Editing a minibinder against the bacterial ribonuclease VapC

Target, ribonuclease VapC: MKLLLDTNVISDARLKRSSALMSWLAGQEIGNLALSVITMLELERGVRRKERTDSSGARPLRLWLEQDVRPMFEGRLLPVDEPTAITAAGLHIPDPLPEMDALIASTAIVRDLVLVTRNVRDFQRTGVRLLNPWESAS

Starting binder, 73 residues: PFEKRPGESLEERLDRVLRKQFRGPLEHHSFLPDLFEEAAAHYEARPPRSERDAEDRAFYRALRDRLRARLAA

Modelled complex:
Amino acid sequence: MKLLLDTNVISDARLKRSSALMSWLAGQEIGNLALSVITMLELERGVRRKERTDSSGARPLRLWLEQDVRPMFEGRLLPVDEPTAITAAGLHIPDPLPEMDALIASTAIVRDLVLVTRNVRDFQRTGVRLLNPWESAS
Amino acid sequence: PFEKRPGESLEERLDRVLRKQFRGPLEHHSFLPDLFEEAAAHYEARPPRSERDAEDRAFYRALRDRLRARLAA
């Protein structure tokens, strides 16, 4: 297990908006890919928001989450444990960042993973190792 | 759940993945079938780099063919 995928990797992969992302993802050994429970929180929240406003239109999103995402990452869904929480607290000093980003970045730091994200600039000051697959094979 | 398990044959791996991950109608999956089409193409575009790489190449090719056959039925 070597790579922590942020939420936008998974949501953009579903939408197939980037051939570079899909090609990069298809080339990875799946056992090296992990998600944070924070990503699952964000995906579940997004699905529930869609279900509230458009229940029939949300059905494909619910199926994707339950039939594609959860099975793909079974056993590789990383919790926010105490070392991760303590590390995340430190990332807010001297300047805070969005809470969910701090928890995702600290998960990667504590577990010595590369954070896979489109938003490299947003994580630069955290010291986490970064990879942007949207730009790796243009 | 897609990786080869110790002692698992190609057919055993294929049956396990199809049964566990593609149990329902294929239209319930909006991502994994397309990912595995691309993965099979990725392996076919280059020679195997190891015995494990050759095993994965064979697996993704077989998985693609089985998913295509389900769509045709």
């Amino acid at each position: 297990m070597k790579l922590l995928l942020d939420t936008n990797v998974i949501s953009d992969a579903r939408l197939k908006r980037s051939s570079a992302l899909m090609s990069w993802l298809a080339g990875q050994e799946i056992g090296n890919l992990a998600l944070s429970v924070i990503t699952m929180l964000e995906l579940e929240r997004g699905v529930r928001r869609k279900e509230r406003t458009d229940s029939s239109g949300a059905r494909p999103l619910r199926l994707w989450l339950e039939q594609d995402v959860r099975p793909m990452f079974e056993g590789r869904l990383l919790p926010v444990d105490e070392p991760t929480a303590i590390t995340a607290a430190g990332l807010h000093i001297p300047d805070p960042l969005p809470e969910m980003d701090a928890l995702i970045a600290s998960t990667a730091i504590v577990r010595d993973l590369v954070l896979v994200t489109r938003n490299v600039r947003d994580f630069q000051r955290t010291g986490v190792r970064l990879l942007n697959p949207w730009e790796s094979a243009s | 759940p897609f990786e080869k398990r110790p002692g698992e044959s190609l057919e055993e791996r294929l049956d396990r993945v199809l049964r566990k991950q593609f149990r329902g109608p294929l239209e319930h999956h909006s991502f994994l079938p397309d990912l595995f089409e691309e993965a099979a193409a990725h392996y076919e575009a280059r020679p195997p780099r190891s015995e494990r790489d050759a095993e994965d190449r064979a697996f993704y090719r077989a998985l693609r063919d089985r998913l295509r056959a389900r769509l045709a039925a």

The site on VapC is largely helical. The binder's loop from His28 to Phe31 lies against target Leu63, Gln67 and Asp68, while its second helix covers a mostly nonpolar patch formed by target Met22, Leu25, Ala26, Ile30 and Met72. The binder's N-terminus sits beside target Glu29 and Gly31.

All structures and binding outcomes here are predicted by computation, and none is measured. Each design makes one edit to the running best, which at first is the starting binder.

Design 1. What would you expect from changing Glu38 to Leu in the binder's second helix? Result: Expect much weaker binding. Glu38 rests against target Met22 and Ala26, nonpolar neighbours that might seem to suit leucine, yet the edited binder cannot be placed on the target with confidence. There are thus no reliable new contacts to explain the loss, and the starting binder stays.

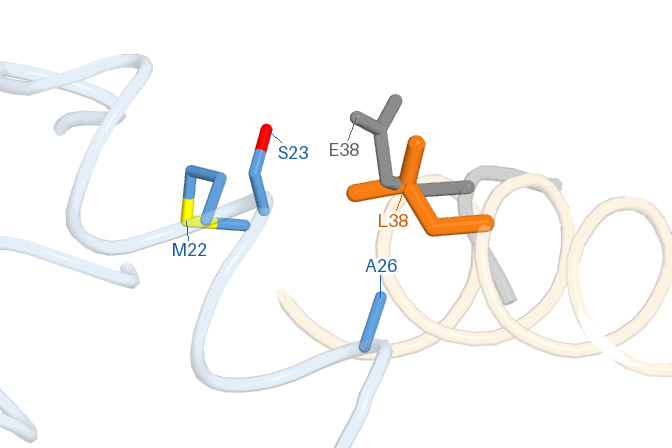
Glu38 to Leu, with the old side chain in gray, the new one in orange and target Met22, Ser23 and Ala26 in blue. Each close-up shows one of several predicted models, with close polar atoms joined by dashes; the text follows the consensus of the predictions, so the two can differ.

Design 2. True or false: Ala39 to Lys, in the second helix, strengthens binding? Result: True, predicted binding improves greatly. Alanine only grazes target Ala26, whereas lysine lies against Ala26 and Ile30 and hydrogen-bonds to the target backbone at Ala26 and Gln28. Its long carbon chain and terminal amine probably suit a spot where nonpolar surface adjoins exposed carbonyls. Binder Leu35 loses its contact with target Ala26, but this design becomes the running best.

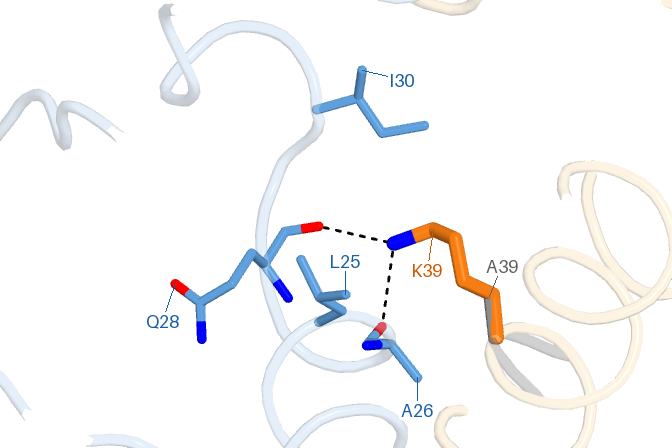
Ala39 to Lys, beside target Leu25, Ala26, Gln28 and Ile30.

Design 3. Can you predict how Phe2 to Gly, in the N-terminal loop, affects target engagement? Result: Engagement is predicted to weaken. The phenyl ring covers target Ile30 and Met72, while glycine keeps no lasting contact, so lost nonpolar burial is a likely cause. Binder Pro1 and Gln21 pick up contacts with target Ile30 and Pro71, respectively, but the salt bridge from binder Arg52 to target Glu29 disappears. Phe2 stays.

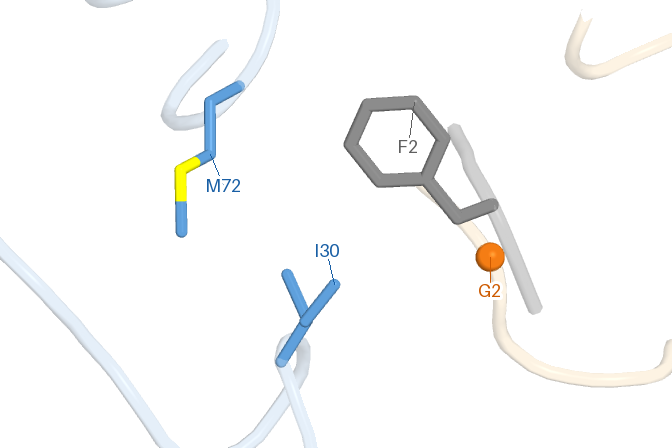
Phe2 to Gly, with target Ile30 and Met72.

Design 4. What happens to binding if we go with His29 to Leu, in the loop before the second helix? Result: Modelled binding gets much weaker. Histidine sits against target Gln67 and Asp68 and hydrogen-bonds to Asp68. Leucine's side chain cannot make that bond, and no dependable bound arrangement emerges. This suggests that the target's carboxylate needs a polar partner here, and His29 is kept.

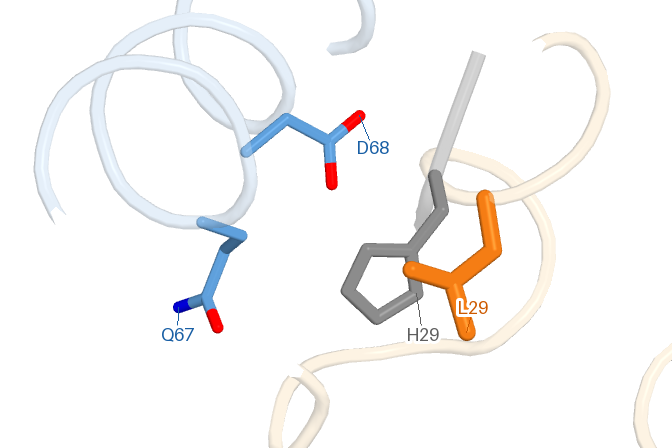
His29 to Leu, with target Gln67 and Asp68.

Design 5. How does Phe36 to Met, in the second helix, compare with the running best? Result: It is predicted to outperform it. Phenylalanine presses against target Ile30, which methionine only brushes. Elsewhere, binder Glu3 and Gln21 gain hydrogen bonds to the target backbone at Ile30 and Pro71, and binder Pro1 meets target Gly31, though binder Glu38 eases off target Met22. A slimmer, flexible side chain may let its neighbours settle better. Met36 joins Lys39 in the running best.

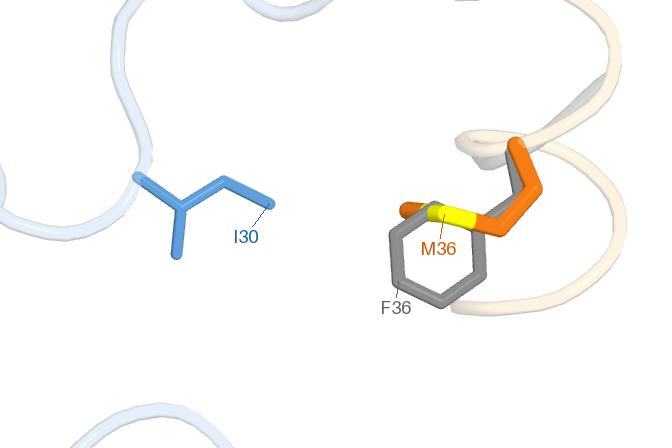
Phe36 to Met, next to target Ile30.

Design 6. What would you expect if Lys39 to Tyr were applied to the binder? Result: Expect far weaker binding. Tyrosine keeps lysine's contacts with target Ala26 and Ile30, adds Leu25, and hydrogen-bonds to the target backbone at Leu25 and Gln28 rather than Ala26 and Gln28. Those contacts alone do not explain the drop. The missing charge or the rigid ring may matter, and binder Pro1 and Glu3 lose their links to target Gly31 and Ile30, respectively. Lys39 remains.

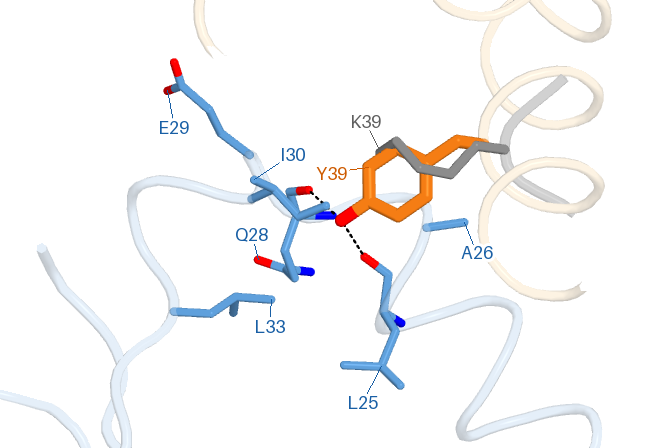
Lys39 to Tyr, among target Leu25, Ala26, Gln28, Glu29, Ile30 and Leu33.

Design 7. True or false: Leu32 to Arg, at the start of the second helix, strengthens binding? Result: False; computed binding gets much weaker. Leucine nestles against target Asp68 and Met72, and its backbone hydrogen-bonds to Asp68. With arginine, the binder finds no convincing position on the target. Despite the nearby acid, a long charged side chain probably fits poorly against the methionine, and the edit is dropped.

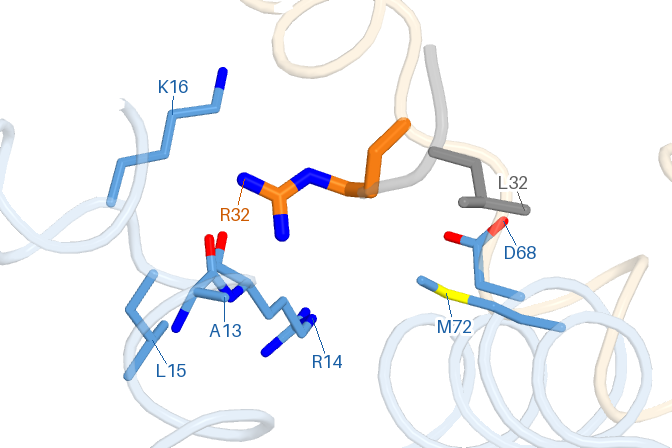
Leu32 to Arg, overlaid on the earlier design's pose, with target Ala13, Arg14, Leu15, Lys16, Asp68 and Met72.

Design 8. What is the consequence for engagement of Glu3 to Lys, in the N-terminal loop? Result: Weaker engagement is predicted. Glu3 lies close to the like-charged target Glu29, so reversing its charge might look attractive. But it also hydrogen-bonds to the target backbone at Ile30 and Gly31, while lysine merely skims Glu29. Accepting those bonds, which lysine's amine cannot do, appears to outweigh the repulsion. Glu3 stays.

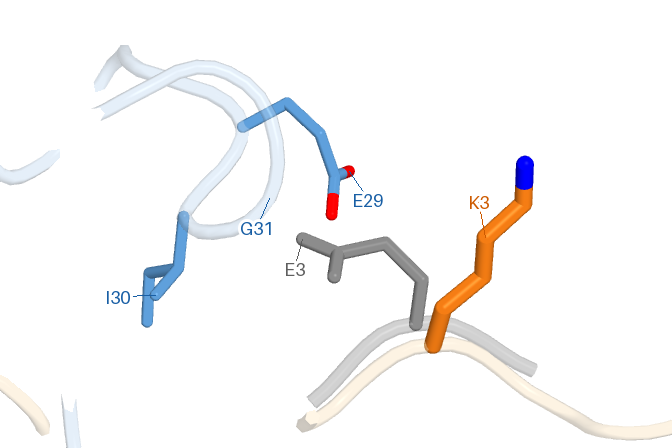
Glu3 to Lys, near target Glu29, Ile30 and Gly31.

Design 9. What happens if we go with Met36 to Trp? Result: Predicted binding falls sharply. Tryptophan makes fuller contact with target Ile30 than methionine does, but hydrogen bonds are lost from binder Glu3 to target Ile30 and from binder Leu32 to target Asp68. Methionine, phenylalanine and tryptophan fare progressively worse here, suggesting that bulk disturbs the surrounding interface. Met36 is retained.

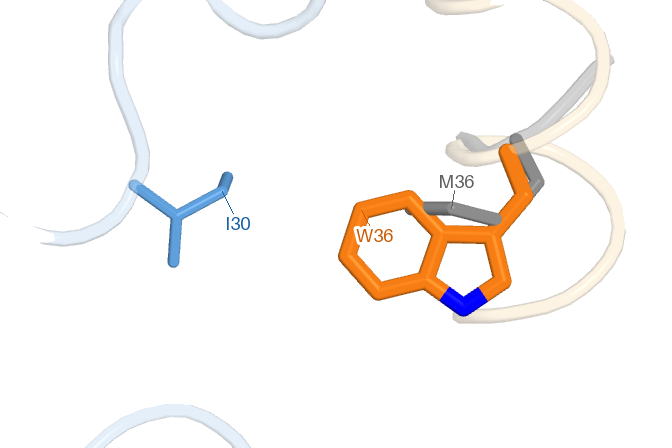
Met36 to Trp, next to target Ile30.

Design 10. How does Lys39 to Glu measure up to the running best? Result: It is expected to underperform by a wide margin. Lysine donates hydrogen bonds to the target backbone at Ala26 and Gln28, and with glutamate no trustworthy complex is obtained. A carboxylate cannot donate those bonds and would probably be repelled by the carbonyl oxygens. Lys39 is kept.

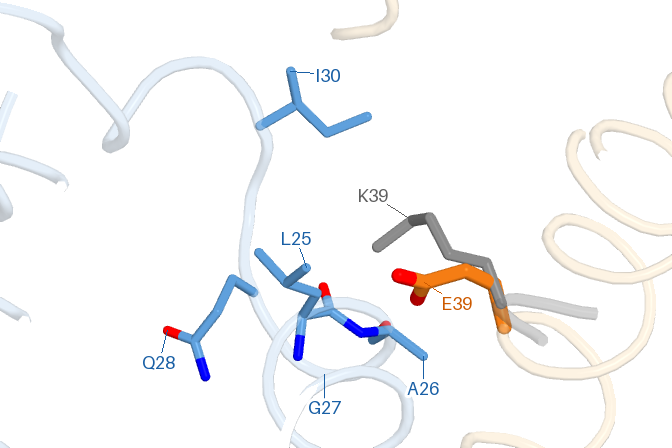
Lys39 to Glu, overlaid on the earlier design's pose, with target Leu25, Ala26, Gly27, Gln28 and Ile30.

Design 11. What would you expect from Ser30 to Asp, in the loop before the second helix? Result: Expect weaker binding. Aspartate preserves serine's backbone hydrogen bond to target Asp68 and adds a salt bridge to target Arg14 and contact with Trp64. However, binder Pro1 leaves target Gly31, and binder Glu3 loses its bond to target Ile30. The local gains may come at a cost to the overall fit, and Ser30 stays.

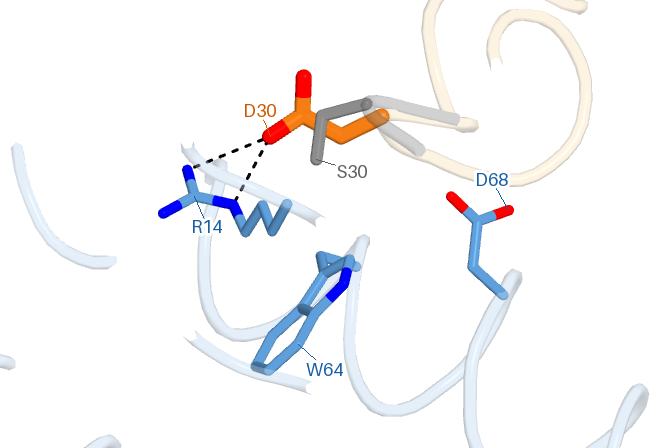
Ser30 to Asp, with target Arg14, Trp64 and Asp68.

Design 12. True or false: Phe31 to Tyr, in the same loop, strengthens binding? Result: False; modelled binding is far weaker. Phenylalanine is surrounded by target Ala13, Arg14, Met22, Asp68 and Met72. Tyrosine keeps the backbone hydrogen bond to Asp68 but loses contact with Arg14 and Met72. The pocket probably has little room for an added hydroxyl, which is also costly to bury without a partner. Phe31 remains.

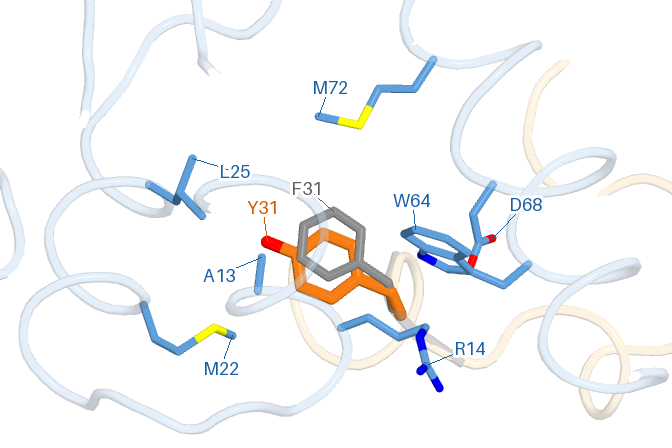
Phe31 to Tyr, among target Ala13, Arg14, Met22, Leu25, Trp64, Asp68 and Met72.

Design 13. Can you predict what Pro1 to Thr, at the binder's N-terminus, does to engagement? Result: Essentially no change is predicted. Proline touches target Gly31, while threonine makes no persistent contact. That terminal contact therefore seems to matter little, and its loss alone is unlikely to explain the declines in other designs. The running best keeps Pro1.

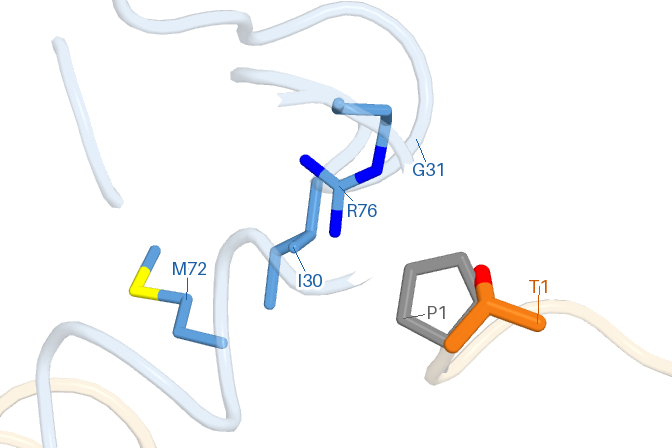
Pro1 to Thr, with target Ile30, Gly31, Met72 and Arg76.

Design 14. What happens to binding with Lys20 to Trp, in the first helix? Result: It is predicted to get much weaker. Both side chains only graze target Pro71, so direct contacts offer no explanation. The effect may be indirect, since binder Glu3 loses its hydrogen bond to target Ile30 and binder Leu32 loses its own to target Asp68, as happens with tryptophan at binder position 36. Lys20 stays.

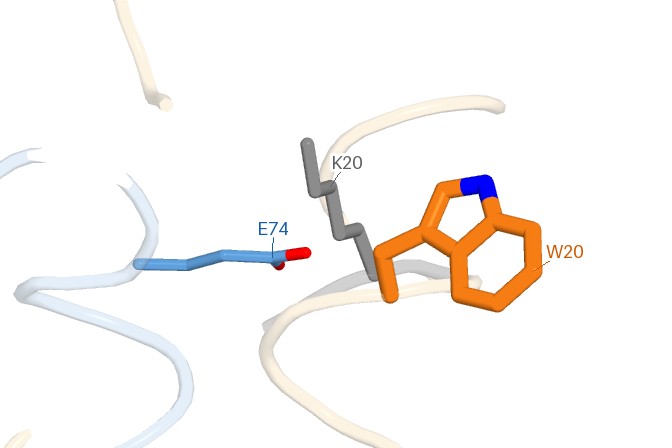
Lys20 to Trp, shown with target Glu74.

Design 15. How does Gln21 to Ser, also in the first helix, compare with the running best? Result: It is predicted to underperform. Glutamine rests on target Pro71 and hydrogen-bonds to the backbone of Pro71 and Met72. Serine has only glancing contact with target Gln67 and Pro71; although polar, it is probably too short to make the same bonds. Gln21 is kept.

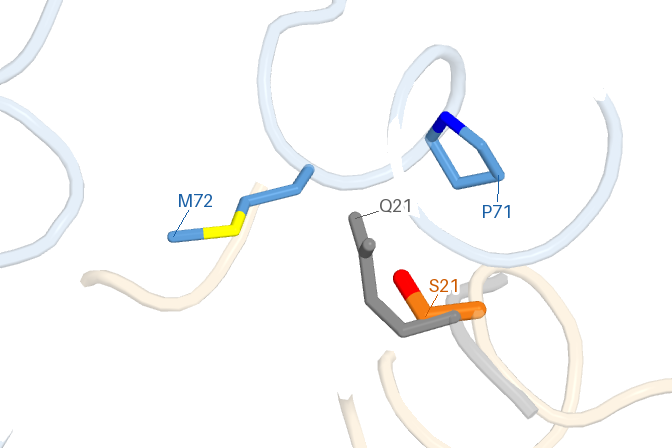
Gln21 to Ser, beside target Pro71 and Met72.

Design 16. What would you expect if Ser30 to Arg were applied? Result: Expect weaker binding. The backbone hydrogen bond to target Asp68 survives, and arginine reaches target Pro60 and Trp64, but binder His29 no longer sits snugly against Asp68. Since both an acid and a base do worse than serine, the loop may prefer a small, neutral residue here. Ser30 remains.

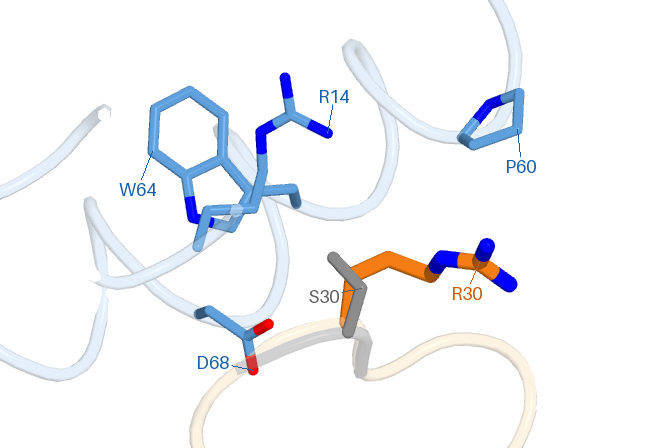
Ser30 to Arg, with target Arg14, Pro60, Trp64 and Asp68.

Design 17. True or false: Leu35 to Phe, in the second helix, strengthens binding? Result: False; predicted binding is essentially unchanged. Leucine contacts target Leu25, and phenylalanine extends this to Ile30 and Met72. In exchange, binder Leu32 loses contact with target Met72, and binder Arg52 loses its salt bridge to target Glu29. The gains and losses appear to cancel, and Leu35 stays.

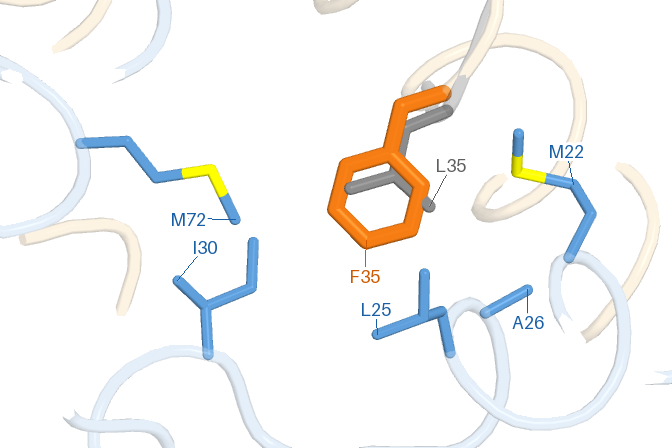
Leu35 to Phe, among target Met22, Leu25, Ala26, Ile30 and Met72.

Design 18. What is the consequence of Phe2 to Met for target engagement? Result: Computed engagement is weaker. Both residues lie against target Ile30, and the contacts elsewhere change too little to explain the difference. Taken with the glycine design, this suggests that a broad, rigid ring covers this surface better than a flexible chain or none at all. Phe2 is retained.

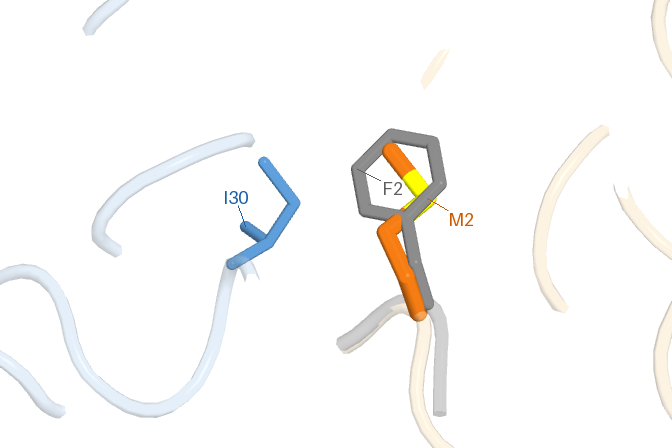
Phe2 to Met, next to target Ile30.

Design 19. What happens if we go with Glu38 to Leu in a binder that now carries Met36 and Lys39? Result: Very little; predicted binding is roughly unchanged. Glu38 now only brushes target Met22 and Ala26. Leucine settles against Met22, and binder His29 gains a hydrogen bond to the backbone of target Gln67. The same edit is very costly in the starting binder, so the two retained edits may make the interface less dependent on this position. Glu38 stays.

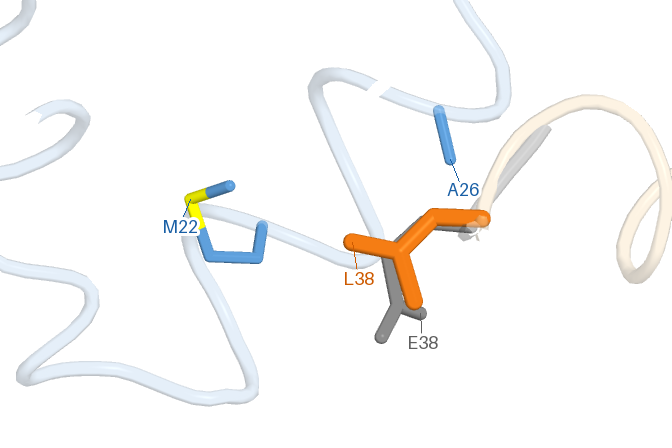
Glu38 to Leu, with target Met22 and Ala26.

The best binder overall is design 5, which carries Phe36 to Met and Ala39 to Lys. It is predicted to bind far better than the starting binder, and its interface is modelled with confidence.

Final binder: PFEKRPGESLEERLDRVLRKQFRGPLEHHSFLPDLMEEKAAHYEARPPRSERDAEDRAFYRALRDRLRARLAA

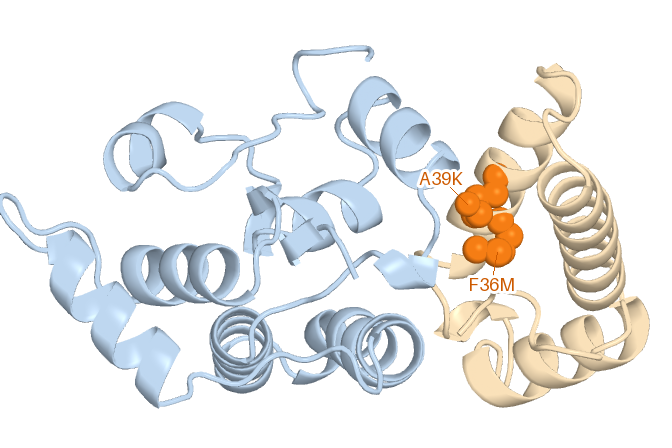
The whole final complex, with the target in pale blue, the binder in pale orange and the edited side chains Met36 and Lys39 as orange spheres.

The predictions favor a binder that holds target Asp68 and the nonpolar surface beside it. On the binder, this calls for a hydrogen-bonding histidine at 29, a small neutral serine at 30, phenylalanine with no added hydroxyl at 31 and nonpolar leucine at 32, the last three bonding to Asp68 through their backbone. They also favor side chains that reach the target's exposed backbone: a long, positive donor at binder position 39, an acceptor such as glutamate at 3 and a polar residue of glutamine's length at 21. Around target Ile30, they prefer an aromatic ring at binder position 2 and a slim methionine at 36.

In that setting, binder positions 1, 35 and 38 tolerate the edits tried, without predicted gain. The predictions argue against tryptophan at binder positions 20 or 36, tyrosine at 31 or 39, leucine at 29, charged side chains at 30 or 32, and charge reversal at 3 or 39. Extra contact at one position tends not to pay when it costs hydrogen bonds elsewhere in the interface.